Changing a nanobody against a Mycoplasma DUF1934 protein

The target was a DUF1934 domain-containing protein from Mycoplasma: MQLEFKSIVLSNGNEFITQYTSSYTEDTEDEYIVLKFQDNKNKLQTIKISQNKVFIQDDLQLFELQYKKYCLIHYLVQNNHINFYTYLKQLLIDRNEIKIQYDLVDNLTNKTILASVEVNIKTN

The starting binder was a nanobody, numbered here sequentially along its chain: QVQLVESGGGLVQAGGSLRLSCAASGFIISGGTAYWYRQAPGKEREWVAAIESRSGSTRYADSVKGRFTISRDNAKNTVYLQMNSLKPEDTAVYYCNVQFDFSQFIPIAYWGQGTQVTVSA

The two are predicted to dock like this:
């Protein structure tokens, strides 16, 4: 089974596109669809998706997207402790397609957008 | 608070040299991949050079290869762009960007405000 991954990242007026295909597994856990696959750098990704939440697990970090809610993330990157918020703007779940749109926001005072991300996952 | 501050821009004659600096505060600059971008008046912002977070591997746009060198001084938490053999078409605002892209779902990027480089004929 193969999935097609595509992301579009908007950051400070620049657009970055990532696109690849990967083998994947799909399971169901309660109300969640659970996808496991390797990204284009051979890192394992686990994504749990419900109607209003997305949980993403990489090797070291779990982070959460909640529909129309700011979620605080403490991210450790090579001895940097980086704090930011996620804000899930849109989550569309179809039989063979999942679309996830969210912002990464610096803080809740001025809500500076660090990046806006659109992810499309097509399964077959 | 996270900040990137560019400096070292200015007016220089064609054939001259400048060194740009990008100083980071609020994070360790070597933890991310550093980039230089530039934007000329009326043009889209374009990538110029990159230095990878861990390996320190460097990459350059074809238009600047052999003339520009990106480097990093971890003790000063600073990335540099050495620009030699400058041409009028190098005239632009130069932007520093640092990306923490270990997760494809968390493309954290910080940008500086830019520094103007003007190369006279």
């Amino acid at each position: 089974m193969q999935l097609e991954f595509k992301s579009i990242v908007l950051s400070n007026g620049n657009e970055f596109i990532t696109q690849y295909t990967s083998s994947y597994t799909e399971d169901t856990e309660d109300e969640y669809i659970v996808l496991k696959f390797q990204d284009n750098k051979n890192k394992l990704q686990t994504i749990k998706i419900s109607q209003n939440k997305v949980f993403i697990q990489d090797d070291l970090q779990l982070f959460e997207l909640q529909y129309k809610k700011y979620c605080l993330i403490h991210y450790l990157v090579q001895n940097n402790h980086i704090n930011f918020y996620t804000y899930l703007k849109q989550l569309l779940i179809d039989r063979n397609e999942i679309k996830i749109q969210y912002d990464l926001v610096d803080n809740l005072t001025n809500k500076t957008i660090l990046a806006s991300v659109e992810v499309n996952i097509k399964t077959n | 608070q996270v900040q990137l501050v560019e400096s070292g821009g200015g007016l220089v004659q064609a054939g001259g040299s400048l060194r740009l600096s990008c100083a980071a505060s609020g994070f360790i600059i070597s933890g991310g991949t550093a980039y230089w971008y530039r934007q000329a008046p009326g043009k889209e912002r374009e990538w110029v050079a990159a230095i990878e977070s861990r390996s320190g591997s460097t990459r350059y746009a074809d238009s600047v290869k052999g003339r520009f060198t990106i480097s990093r001084d971890n003790a000063k938490n600073t990335v540099y762009l050495q620009m030699n053999s400058l041409k009028p078409e190098d005239t632009a605002v130069y932007y520093c960007n640092v990306q923490f892209d270990f997760s494809q779902f968390i493309p954290i990027a910080y940008w500086g405000q830019g520094t103007q480089v003007t190369v006279s004929a």

Nothing here was measured; all structures and effects on binding are predictions.

The first step modified the binder through Ile106Met/Pro107Arg, both in its CDR3 loop, and predicted affinity rose sharply. Pro107 had rested against the target's Val9, Leu104 and Val117. Arginine, with its long stem and polar tip, kept Val9, reached Phe16 and hydrogen-bonded to Thr18. Met106 retained isoleucine's contacts with target Phe63, Phe84 and Leu104 and added Ile73 and Tyr75. The whole binder also shifted, and this step alone could not assign the credit. The pair became the baseline.

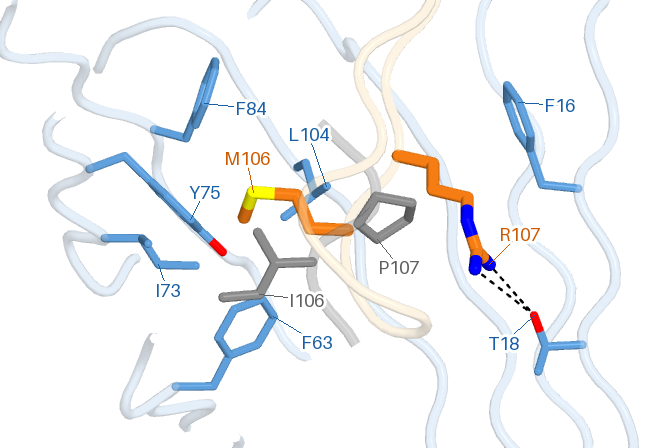
Pro107Arg and Ile106Met, with old side chains in gray, new ones in orange, and target residues including Phe16, Thr18, Phe63 and Tyr75 in blue. In every panel, a dashed line is a polar contact in that particular model; some don't hold up in repeat predictions, and the text doesn't count them.

Gly31Leu/Ile108Trp was expected to improve binding. In CDR1, Gly31 had only grazed the target's Val77, whereas leucine lay against Val77, Gln78, Asn80 and Ile82. Trp108 kept isoleucine's contacts with target Phe84, Leu104 and Leu114 and extended to Ile82. Both larger side chains plausibly buried more of this mostly nonpolar surface, and both were carried forward.

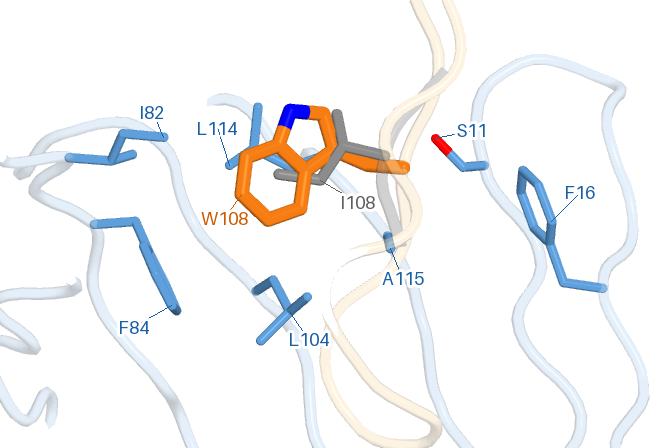
Ile108Trp beside target Ile82, Phe84, Leu104 and Leu114.

Next came Arg107Gly/Tyr110Val, and the computed outcome was a steep decline. Glycine gave up arginine's contact with target Phe16 and its hydrogen bond to Thr18, while valine lost tyrosine's contact with target Leu114. The smaller residues probably left these surfaces poorly covered. The baseline stayed as it was.

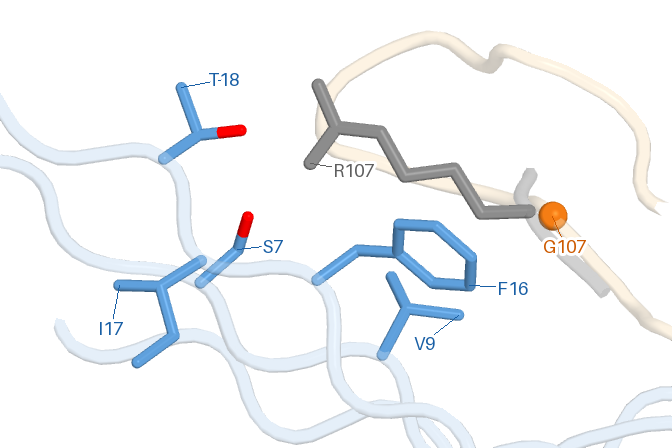
Arg107Gly near target Val9, Phe16 and Thr18.

With Gln99Glu/Trp108Asp, predicted affinity fell sharply, and the pair was dropped. Gln99 had leaned on target Phe16, and Trp108 on the hydrophobic patch around Phe84. The variant could not be placed reliably, so its contacts were unknown, though burying negative charges against such nonpolar groups is generally costly.

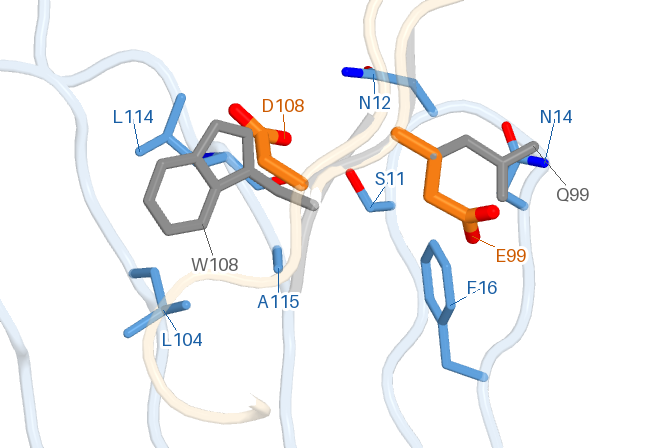
Trp108Asp and Gln99Glu laid onto the baseline's pose, near target Phe16, Leu104 and Leu114.

Ile28Ser/Phe105Val was expected to weaken binding greatly. Phe105 had sat in a pocket formed by the target's Phe5, Ile47, Ile56, Phe63 and Val119. Valine preserved the backbone hydrogen bond to target Tyr102 but reached only Ile56 and Phe63, probably leaving the pocket underfilled. Ser28 also lost most of isoleucine's contact with target Asn80. Neither change was kept.

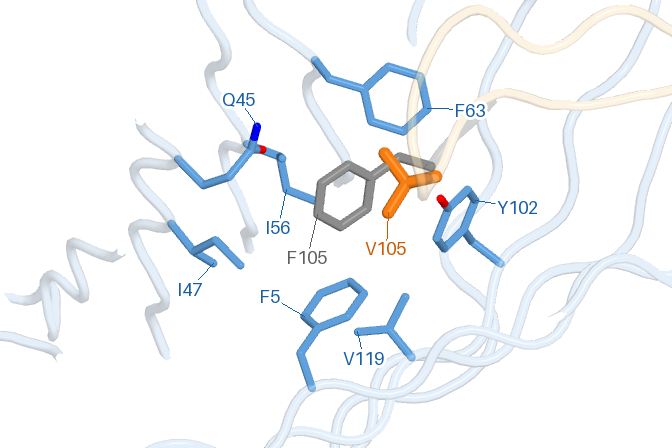
Phe105Val among target Phe5, Ile47, Ile56, Phe63 and Val119.

The binder then received Phe105Asn/Arg107Leu, and the modelled result was a large decline. No trustworthy pose emerged to explain it. A small polar asparagine would seem a poor match for the oily pocket, and leucine's side chain cannot hydrogen-bond to target Thr18 as arginine's had. The baseline stood.

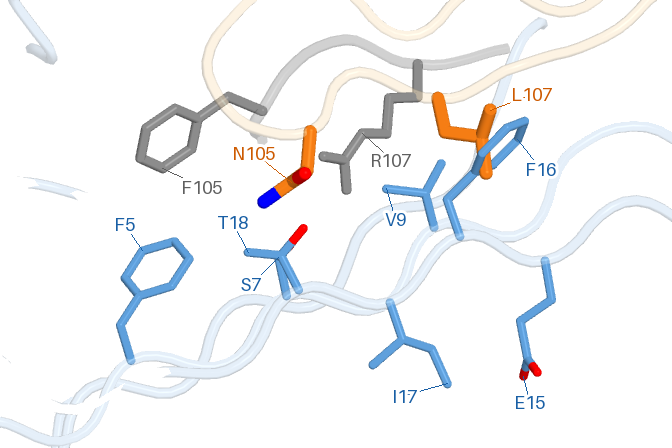
Phe105Asn and Arg107Leu laid onto the baseline's pose, near target Phe5, Val9, Phe16 and Thr18.

When the binder was modified through Phe102Trp/Tyr110Ser, its predicted affinity held about steady. Trp102 touched the same target residues as phenylalanine had: Tyr75, Val77 and Ile82. Ser110 let go of target Leu114, and the binder's Trp108 lost much of its packing. Perhaps in compensation, binder Val2 picked up Leu114 and a backbone hydrogen bond to target Asp106, and binder Ser103 bonded to target Asp58. The pair was not adopted.

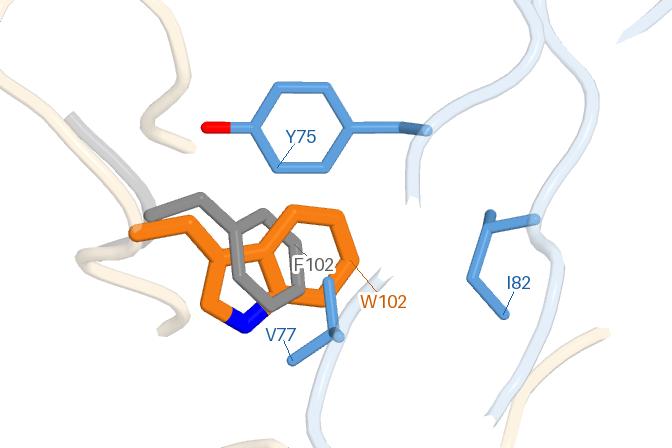
Phe102Trp against target Tyr75, Val77 and Ile82.

Met106Ile, a return to the starting residue, was expected to improve binding. Both side chains contacted target Phe63, Tyr75 and Phe84, so those contacts did not explain the gain. The stiffer, branched isoleucine may have steadied the loop, where binder Gln104 gained a hydrogen bond to target Gln45. The change joined the baseline, and it suggested that Arg107 had driven the first step's gain.

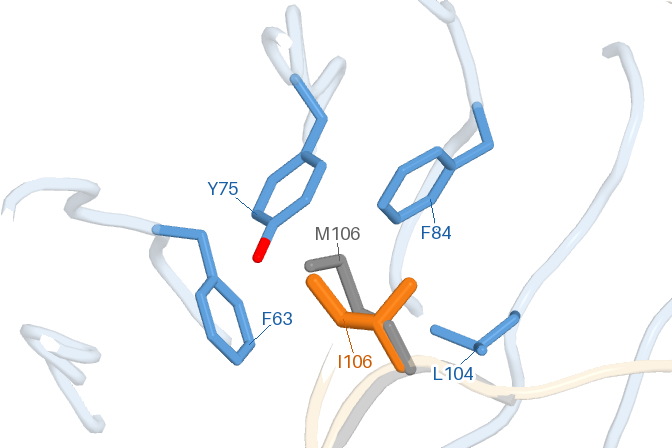
Met106Ile beside target Phe63, Tyr75, Phe84 and Leu104.

Another single change followed, Trp108Asn, and the predicted outcome was a decline. Tryptophan had spanned the target's Ile82, Phe84, Leu104 and Leu114, while asparagine reached only Leu114. A small amide was apparently a poor substitute for a broad ring on this hydrophobic patch, and Trp108 stayed.

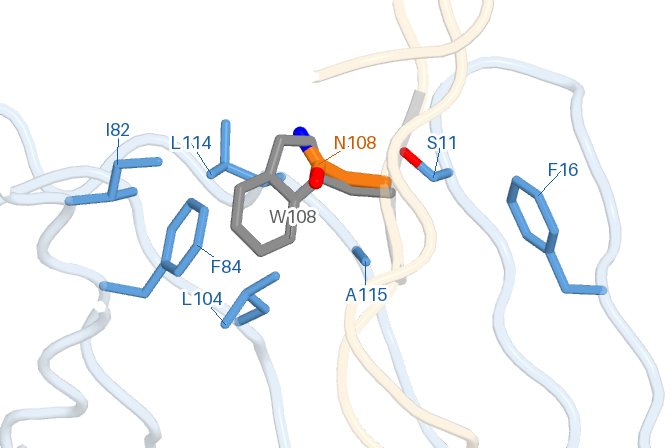
Trp108Asn near target Ile82, Phe84, Leu104 and Leu114.

With Leu31Lys/Asn97Tyr, computed affinity dropped steeply. Leu31 had touched target Gln78 and Ile82; lysine kept Ile82 and hydrogen-bonded to the backbone of target His81. Asn97 had donated or accepted a hydrogen bond at target Asn14, which the bulkier tyrosine only brushed. Either the lost bond or a charge beside a nonpolar surface could have been responsible, and both changes were discarded.

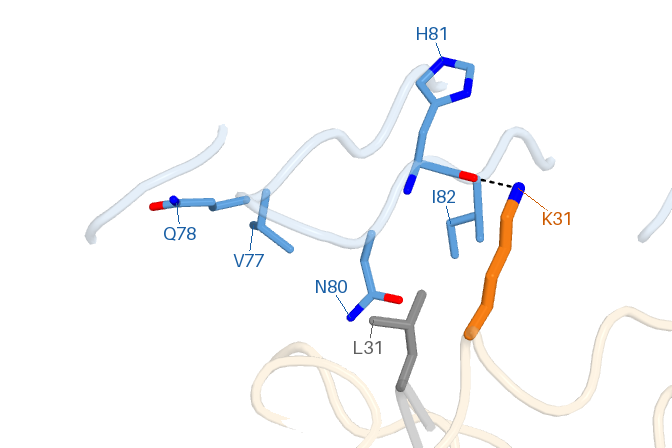
Leu31Lys near target Gln78, His81 and Ile82.

Leu31Ile/Ser103Val was expected to weaken binding substantially. Ile31 stayed on target Ile82 and exchanged Gln78 for Val77. Val103 touched target Phe63 but, lacking a hydroxyl, lost serine's hydrogen bond to Asp58. The neighboring binder Gln104 also lost its backbone bond to target Ser7, so a disturbed CDR3 may have contributed. The baseline was unchanged.

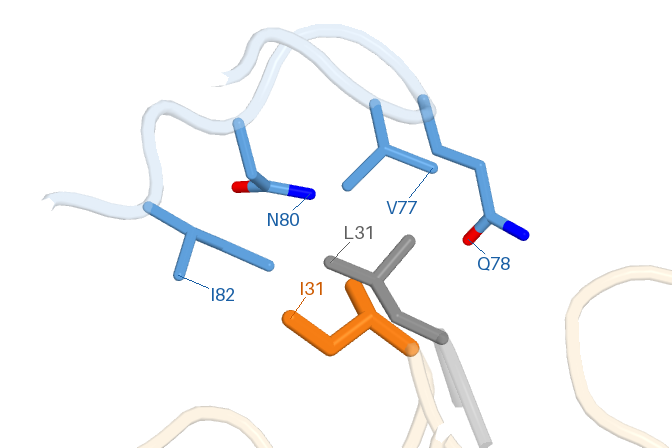
Leu31Ile beside target Val77, Gln78, Asn80 and Ile82.

The next step introduced Phe105Met/Arg107Leu, and predicted binding declined sharply. Methionine reached most of phenylalanine's pocket but missed target Phe63. Leucine kept arginine's contacts with target Val9 and Phe16 but not the bond to Thr18. Hydrophobic contact alone thus seemed insufficient: the aromatic ring, the polar tip or both probably mattered. The pair was set aside.

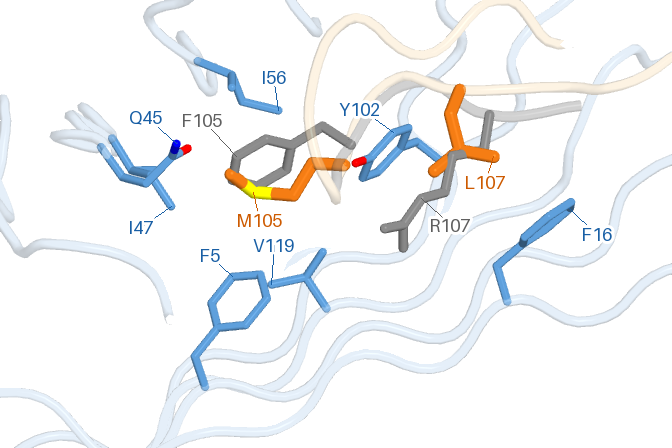
Phe105Met and Arg107Leu with target Phe5, Phe16, Ile47, Ile56 and Val119.

The binder was then altered through Asn97His/Ile106Gly, and its modelled affinity fell. Histidine preserved the hydrogen bond to target Asn14, whereas glycine gave up nearly all of isoleucine's contact with Phe63, Tyr75 and Phe84. Binder Gln104 also lost its bonds to target Ser7 and Gln45. Lost packing and a looser loop made glycine the likelier cause, though it was not tested alone. Neither change went forward.

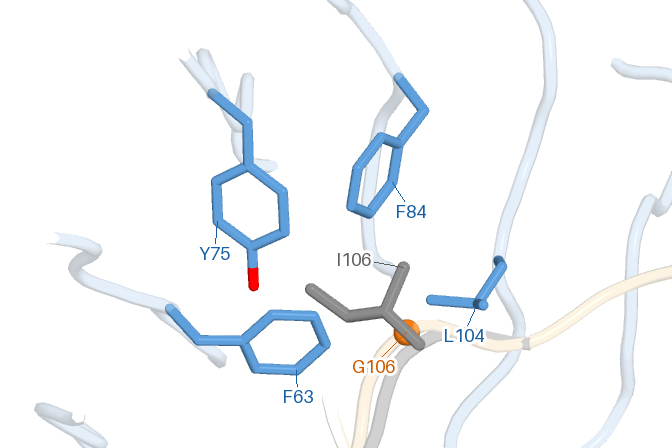
Ile106Gly near target Phe63, Tyr75, Phe84 and Leu104.

Arg107Ala/Ala109Arg was expected to make binding much weaker. Ala107 was too short to reach target Phe16 or Thr18. Arg109 kept its position's backbone hydrogen bonds to target Ser11 and Asn12 and added contact with Phe16, but binder Gln99 lost Phe16 and Asn97 lost its bond to Asn14. An arginine two places along apparently could not stand in for Arg107, and the baseline held.

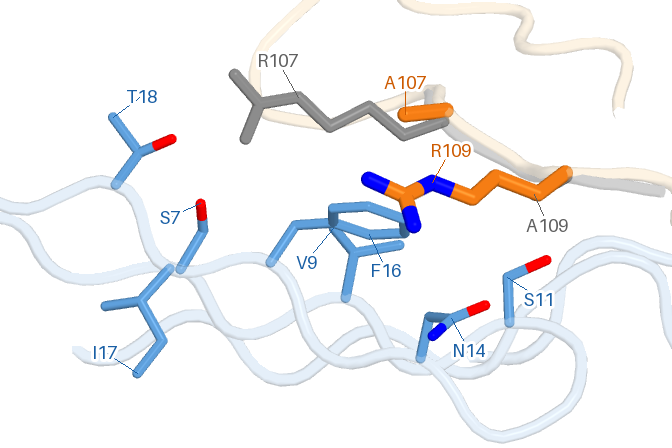
Ala109Arg and Arg107Ala near target Ser11, Asn14, Phe16 and Thr18.

The binder also received Ile28Val/Arg107His, and the computed outcome was a large decline. Val28 had no lasting contact with the target, where isoleucine had met Asn80. His107 still touched target Phe16 but lost Val9 and the bond to Thr18, perhaps for want of arginine's reach. The pair was not kept.

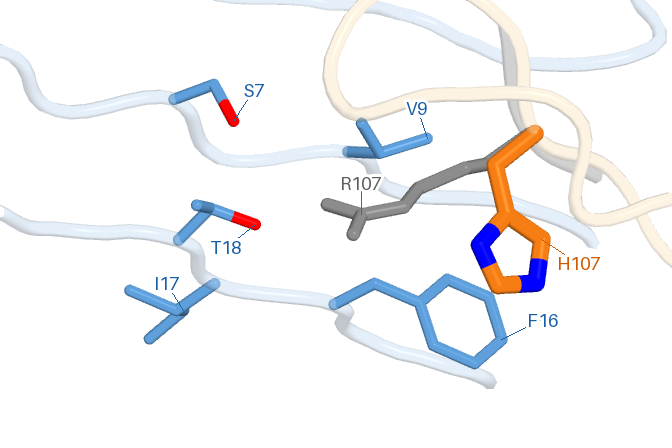
Arg107His beside target Val9, Phe16 and Thr18.

The best design overall carried Gly31Leu/Pro107Arg/Ile108Trp, had a confidently modelled interface, and was predicted to bind far better than the start: QVQLVESGGGLVQAGGSLRLSCAASGFIISLGTAYWYRQAPGKEREWVAAIESRSGSTRYADSVKGRFTISRDNAKNTVYLQMNSLKPEDTAVYYCNVQFDFSQFIRWAYWGQGTQVTVSA

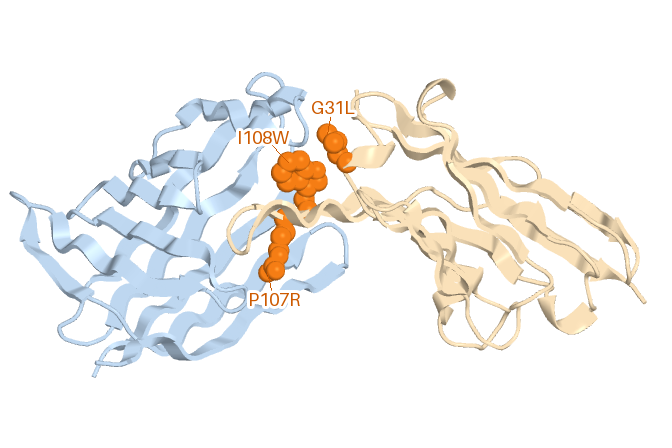
The whole final complex, with the target in pale blue, the binder in pale orange, and the side chains changed by Gly31Leu/Pro107Arg/Ile108Trp as orange spheres.

The predictions favored an interface built around binder positions 105 to 108. Phe105 filled the target's hydrophobic pocket around Ile47 and Ile56, branched Ile106 lay against its aromatic Phe63, Tyr75 and Phe84, Arg107 combined packing on Val9 and Phe16 with a bond to Thr18, and Trp108 covered the patch from Ile82 to Leu114. Around this core, the favored binder placed Leu31 against target Ile82 and kept hydrogen bonds from Asn97, Ser103 and Gln104 to target Asn14, Asp58 and Gln45, respectively.

Only two preferences were isolated by single changes: isoleucine over methionine at 106, and tryptophan over asparagine at 108. The rest came from pairs, although every variant that replaced Phe105 or Arg107 was predicted to bind far worse. On that evidence, the predictions favored keeping the core side chains large, avoiding small polar or acidic residues on the hydrophobic patches, and not trading the surrounding hydrogen bonds for nonpolar bulk.